Editing an antibody against a Desulfurellales cytoplasmic protein

The target, a cytoplasmic protein from Desulfurellales or possibly one domain of it: MKTLFYVLKDPSNTMDYYHLFLNVKDLRKKNYDVKIILEGYATSVVQKMSDKNHPLNAAYEDIKGSIVAVCKGCAIATKSLEAAEAQGLPVIGNLDNHVALEPFIKDGYNIIVF

The starting antibody Fv: VH: EVQLQESGPSLVKPSQTLSLTCSVTGDSSTSNGLSWIRKFPGNKLEYMGYINYDGSTGYHPSLKSRISITRDTSKNQHYLQLSSVTTEDTATYYCANRALIYWGEGTLVTVSA VL: DIVLTQSPATLSVTPGDSVSLSCRASQSIDSKLHWYQQKSHESPRLLIKYADDLESGIPSRFSGSGSGTDFTLSINSVETEDFGMYFCQQRKKMPLTFGGGTKLEIK

Structure prediction before any mutation:
Amino acid sequence: MKTLFYVLKDPSNTMDYYHLFLNVKDLRKKNYDVKIILEGYATSVVQKMSDKNHPLNAAYEDIKGSIVAVCKGCAIATKSLEAAEAQGLPVIGNLDNHVALEPFIKDGYNIIVF
Amino acid sequence: EVQLQESGPSLVKPSQTLSLTCSVTGDSSTSNGLSWIRKFPGNKLEYMGYINYDGSTGYHPSLKSRISITRDTSKNQHYLQLSSVTTEDTATYYCANRALIYWGEGTLVTVSA
Amino acid sequence: DIVLTQSPATLSVTPGDSVSLSCRASQSIDSKLHWYQQKSHESPRLLIKYADDLESGIPSRFSGSGSGTDFTLSINSVETEDFGMYFCQQRKKMPLTFGGGTKLEIK
């Protein structure tokens, strides 16, 4: 089962992100192929939640391996580019500086917009 | 489980191009991008650069003029090329995932006349 | 580039001893410091993430502490399998950099 979370929500929505991370962790435990794309304001998650003082830091770190793409254009705008690169997260701009969804649709991912 | 294996010539002459291959097997979600690292005699490690799944790269500034990291998605292989080598490029070369959790066994490349 | 200075260069100890390895960064890297072990003829093995988070499968005798510029890897009751090289690595800023290593050897 292939699941892609296309994540757009601002990281200030901590309750929403808690539920997202909880489900990503559960699906990974159950051997789903789970991927996360960070777009828009969600790109700032990589900077804000990588701070050990952030209440969701531990949850973020647990699921960080599922992040397949951080949108390049959006990460520049949210000043999250270097944080993504230093964490080893792919900064992707293959659709006019943004992340193309077509490769994942072609590979049969069930896409959930968050 | 991700498995990584470096291959290529163990001896390269000065001024030539060092060319290595990293073959990747296992979980594709952890192999969406790849890094190259080298360890010099004397145990100094240097992060050389990376390639993402879309072919985009980032290189160490000191290597930028000589390094090329590429990939062939159909073979699940990644390549390192380092041009104009000198004896100072003698090192053990590793490939690893972007998070630097899964590392290859490493391959020693000696640059010698 | 962020320089990581490890000390001491070599630690000679007897199995059962407890040791601490130091890593100092040239500027603040918050808690973005990883520790690796490398034994002879092996690839590096991640021990500690983000200063103090023990990697899955690593024995609990390993621990990490510190933030900012000063970091410590501690090994409580060294076992014979622990001898080898230890490297710190920062993930705050590109390019990623490593410390020069500490060799843990049998006395």

The site includes helical residues E61, K64, E82, E85 and A86, the loop residues K52 and V68, and a loop running from G88 to N94. Target residues have no prefix, while H: and L: mark the antibody's heavy and light chains, each numbered sequentially. Every structure and outcome here is a computer prediction, not a measurement. Each design is built on, and compared with, the best so far, called the working design.

Design 1 is H:R98S + L:D53Y. In CDR-H3, H:R98 hydrogen-bonds to the E85 backbone and rests against G88; in CDR-L2, L:D53 forms a salt bridge with K52. What happens when both charges go?

Prediction: The ranking is about level, and the start remains the working design. Serine keeps only the G88 contact, tyrosine hydrogen-bonds to N57, and H:N32 leaves V68. The new bond may offset the losses.

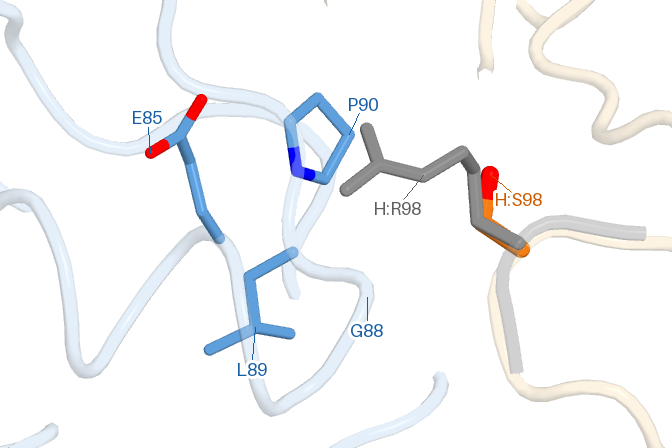
H:R98S beside E85, G88 and P90, with the old side chain gray, the new one orange and target residues blue. Throughout, dashed lines are the polar contacts of just the one model drawn; only those that persist from model to model count as bonds in the text.

Design 2 is H:Y50S + H:N52T, both in CDR-H2. H:Y50 hydrogen-bonds to E85, while H:N52 lies against P90 and I92 and bonds to the V91 backbone. How do serine and threonine compare?

Prediction: They rank far lower. Serine makes no steady contact, threonine retains only P90, and H:R98 shifts its backbone bonding from E85 to G88 and L89. The new side chains probably lack the reach, though their effects cannot be separated.

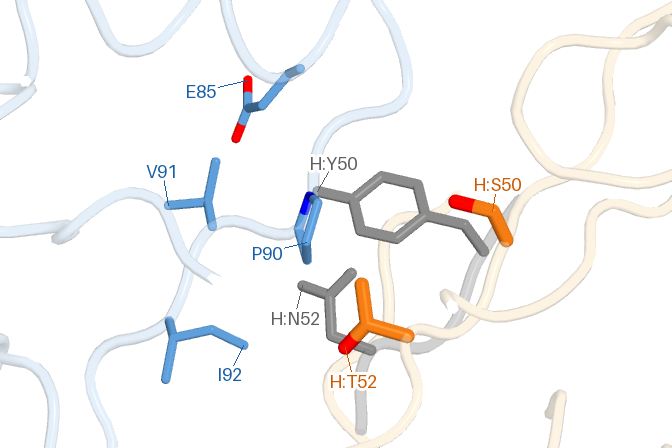
H:Y50S + H:N52T with E85, P90, V91 and I92.

Design 3 is H:S56T + L:D52W. H:S56 in CDR-H2 grazes V91, and L:D52 in CDR-L2 forms a salt bridge with K52. What does extra bulk do?

Prediction: This design ranks far lower. Threonine still just grazes V91. Tryptophan lies against K52 without pairing its charge, L:S31 loses K52, and L:M94 loses its backbone bond to E82. The large ring may displace the light chain, but neither edit is tested alone.

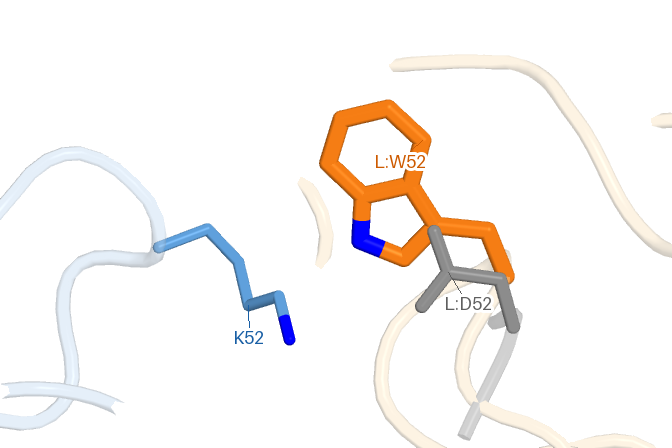
L:D52W next to K52.

Design 4 is H:G33R. This CDR-H1 glycine has no steady contact with the target. How does a long, charged side chain fare there?

Prediction: Far lower than the working design. Arginine reaches P90 but forms no salt bridge, and H:N32 loses V68. The loop may need glycine's small size or flexibility.

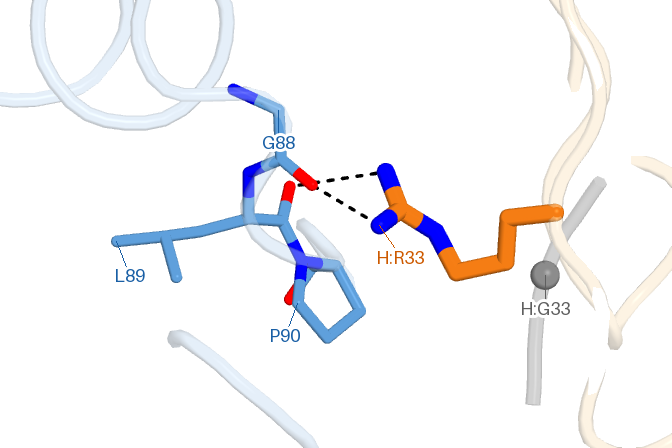
H:G33R near G88, L89 and P90.

Design 5 is H:Y50R. The tyrosine hydrogen-bonds to E85. What changes with arginine in its place?

Prediction: The design ranks higher and becomes the working design. H:R50 forms a salt bridge with E85, and H:R98 trades its backbone bond for a salt bridge to the same glutamate. Arginine probably helps by combining reach with a complementary charge.

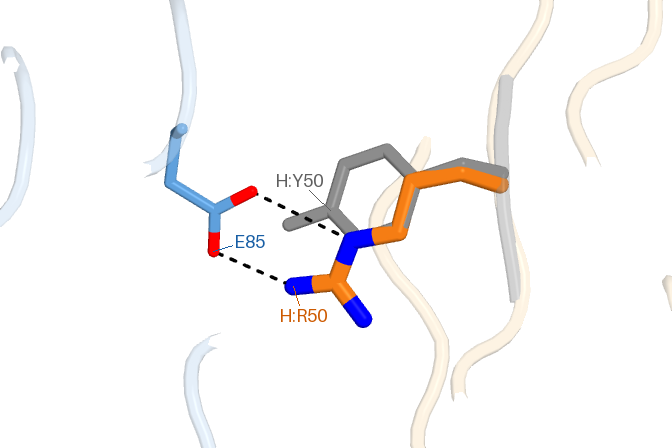
H:Y50R and E85.

Design 6 is H:R98L + L:Y50H. H:R98 now pairs with E85 and touches G88. L:Y50 in CDR-L2 rests on E61, hydrogen-bonds to K64, and bonds to K52 through backbone. What follows from leucine and histidine?

Prediction: The pair ranks far lower. The E85 salt bridge from H:98 and the K64 bond disappear, while these positions keep their other contacts. H:N52 also slips off P90 and I92, and H:Y53 off V68. Either lost polar link could be responsible.

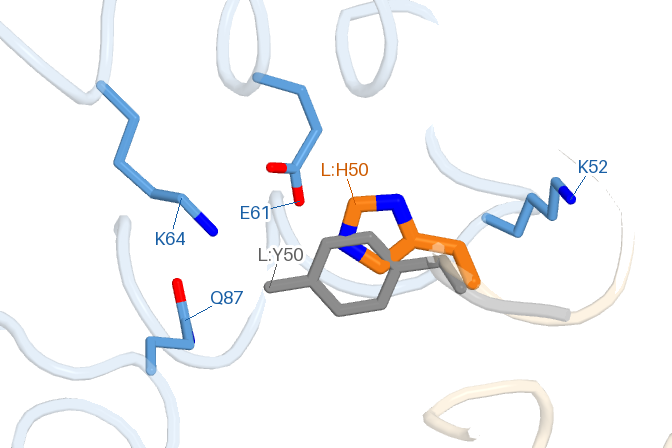
L:Y50H among K52, E61, K64 and Q87.

Design 7 is H:N32P + H:A99R. H:N32 in CDR-H1 sits against V68 and P90, and H:A99 in CDR-H3 only brushes Q87 and G88. How does this pair compare?

Prediction: It ranks higher, so both edits enter the working design. Proline keeps V68 and P90, and arginine lies along K64 and G88. Proline may stiffen its loop against a nonpolar patch, and arginine seems to add contact through length rather than charge pairing. The credit cannot be divided.

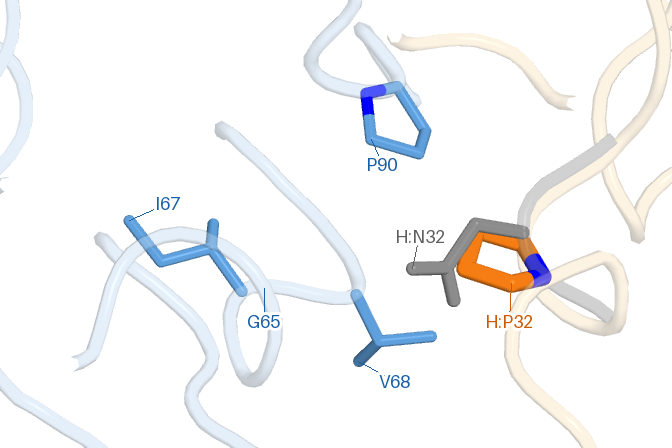
H:N32P with G65, I67, V68 and P90.

Design 8 is H:N52Q. The asparagine touches P90 and I92 and bonds to the V91 backbone. What does lengthening it by one carbon do?

Prediction: The design ranks lower. Glutamine keeps all those contacts and also leans on V91, so the contacts do not explain the drop. A longer, more flexible side chain may cost more to hold in place.

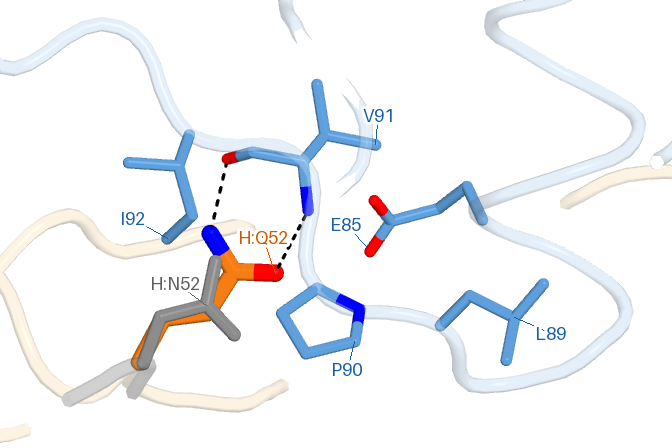
H:N52Q beside P90, V91 and I92.

Design 9 is H:Y53V + L:M94H. H:Y53 in CDR-H2 covers V68, I92 and F104. L:M94 in CDR-L3 lies against E85 and A86, with a backbone bond to E82. How do valine and histidine fare?

Prediction: They rank far lower, and the complex is too uncertain for its contacts to be read. Valine may be too short to span the hydrophobic patch, or histidine may fit poorly against the helix.

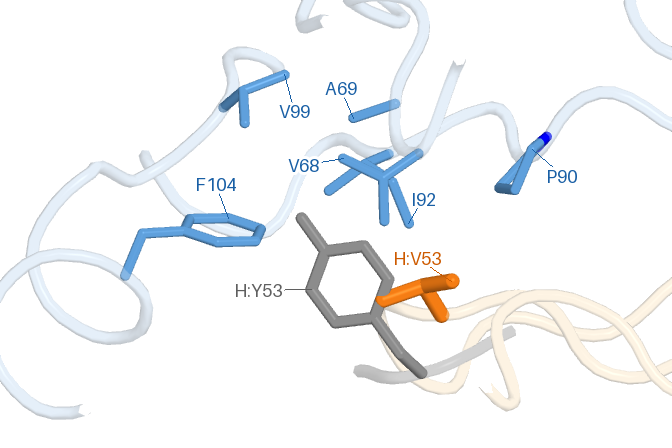
H:Y53V near V68, I92 and F104, with the variant laid onto the earlier design's pose.

Design 10 is L:D52S. The aspartate forms a salt bridge with K52. What does a small, neutral hydroxyl do instead?

Prediction: The ranking hardly moves, and the working design stands. Serine hydrogen-bonds to K52, suggesting that a small polar partner is enough for this lysine.

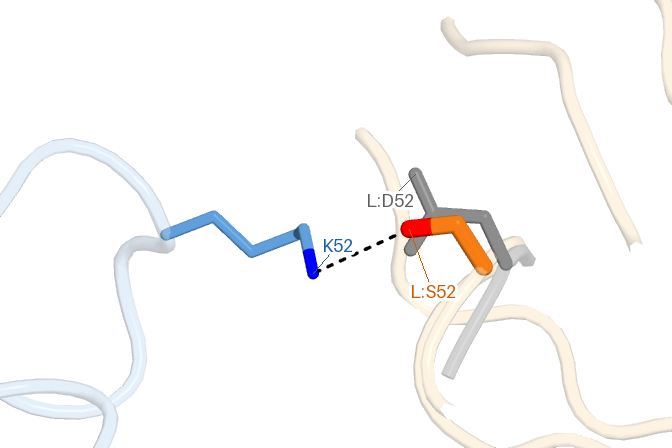
L:D52S next to K52.

Design 11 is H:N52S + L:M94S. The asparagine engages P90, V91 and I92; the methionine engages E82, E85 and A86. What happens with serine at both?

Prediction: The result ranks far lower. H:S52 only skims P90 and I92, L:S94 only skims E85, and the hydrogen bonds to V91 and E82 are gone. H:R99 also loses G88. Both serines look too short, though either could dominate the loss.

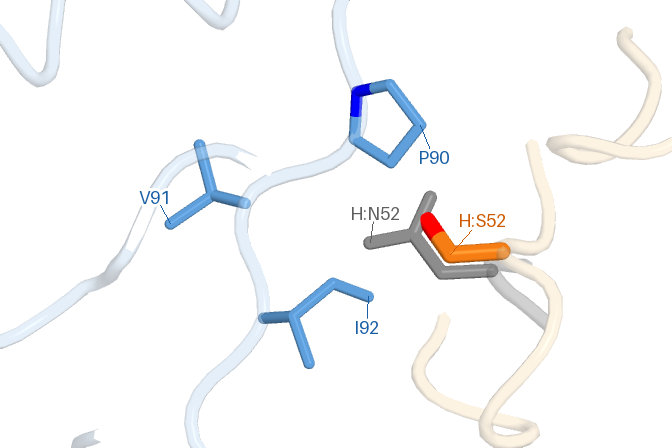
H:N52S beside P90, V91 and I92.

Design 12 is H:P32Y + H:R98N. The proline rests on V68 and P90, and the arginine pairs with E85 and touches G88. How do a larger residue and a smaller one compare?

Prediction: Together they rank far lower. Tyrosine finds no steady contact and asparagine keeps only G88. H:N52 loses its hold on P90, V91 and I92, although L:R91 gains contact with Q87. The changes together may unseat the heavy chain.

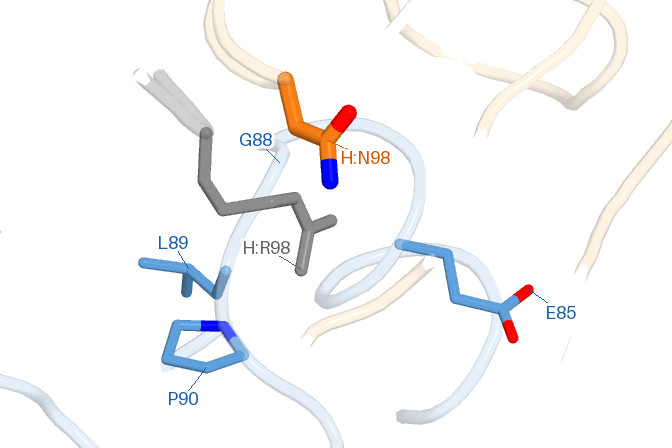
H:R98N with E85, G88, L89 and P90.

Design 13 is L:K93N. This CDR-L3 lysine lies against E82. What is the effect of a shorter, uncharged side chain?

Prediction: It ranks about the same and is not carried forward. Asparagine also touches E82. The lysine forms no salt bridge there, which may be why its charge is dispensable.

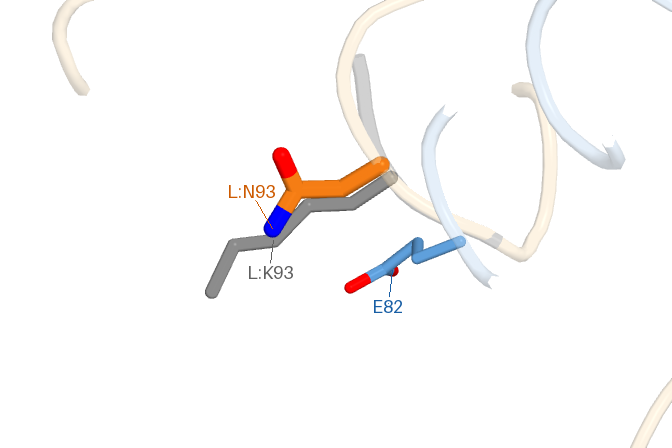
L:K93N next to E82.

Design 14 is L:M94L. The methionine contacts E85 and A86, and its backbone bonds to E82. How does branched leucine compare?

Prediction: The two rank roughly alike, so methionine stays. Leucine loses A86 but keeps E85 and the E82 bond. Similar size and hydrophobicity probably preserve the backbone's position.

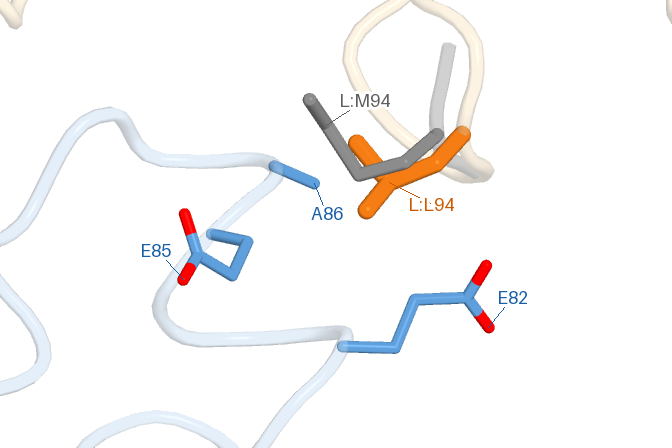
L:M94L with E82, E85 and A86.

Design 15 is H:R98H. The arginine forms a salt bridge with E85 and touches G88. What does histidine do there?

Prediction: This single edit ranks far lower. Histidine touches P90 instead, and H:R99 moves from G88 to G65. Being shorter and mostly neutral, histidine probably cannot replace the charge pair. Serine was tolerated in design 1, but that design carried another edit and came before H:R98 had a salt bridge to lose.

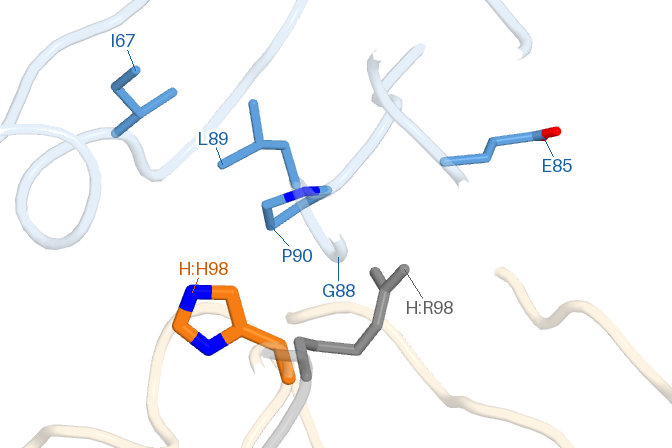
H:R98H near E85, G88, L89 and P90.

The best design overall is design 7, carrying H:N32P + H:Y50R + H:A99R. It ranks far higher than the start, and its interface is predicted with confidence.

Its sequence: VH: EVQLQESGPSLVKPSQTLSLTCSVTGDSSTSPGLSWIRKFPGNKLEYMGRINYDGSTGYHPSLKSRISITRDTSKNQHYLQLSSVTTEDTATYYCANRRLIYWGEGTLVTVSA VL: DIVLTQSPATLSVTPGDSVSLSCRASQSIDSKLHWYQQKSHESPRLLIKYADDLESGIPSRFSGSGSGTDFTLSINSVETEDFGMYFCQQRKKMPLTFGGGTKLEIK

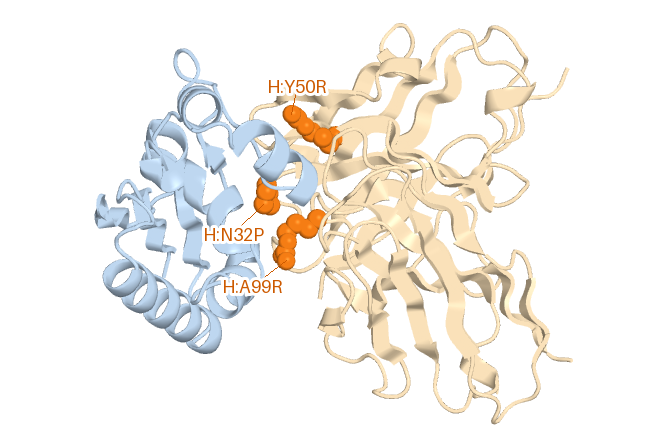
The whole final complex, with the target pale blue, the binder pale orange and side chains that differ from the start as orange spheres.

The predictions favor a binder that meets E85 with long, positive side chains at H:50 and H:98. Along P90, V91 and I92, they favor asparagine at H:52, whose amide reaches the target backbone. The best design also lays H:Y53 across V68, I92 and F104, H:P32 on V68 and P90, and H:R99 along K64 and G88, with L:Y50 bonding to K64, although these positions were only edited in pairs.

The light chain allows some choice: aspartate or serine at L:52, lysine or asparagine at L:93, and methionine or leucine at L:94. The predictions argue against arginine at H:33, glutamine at H:52, and replacing H:R98 once it pairs with E85. Less certainly, because other edits came with them, they disfavor short side chains at H:50, H:52, H:53 and L:94, and bulky rings at H:32 and L:52.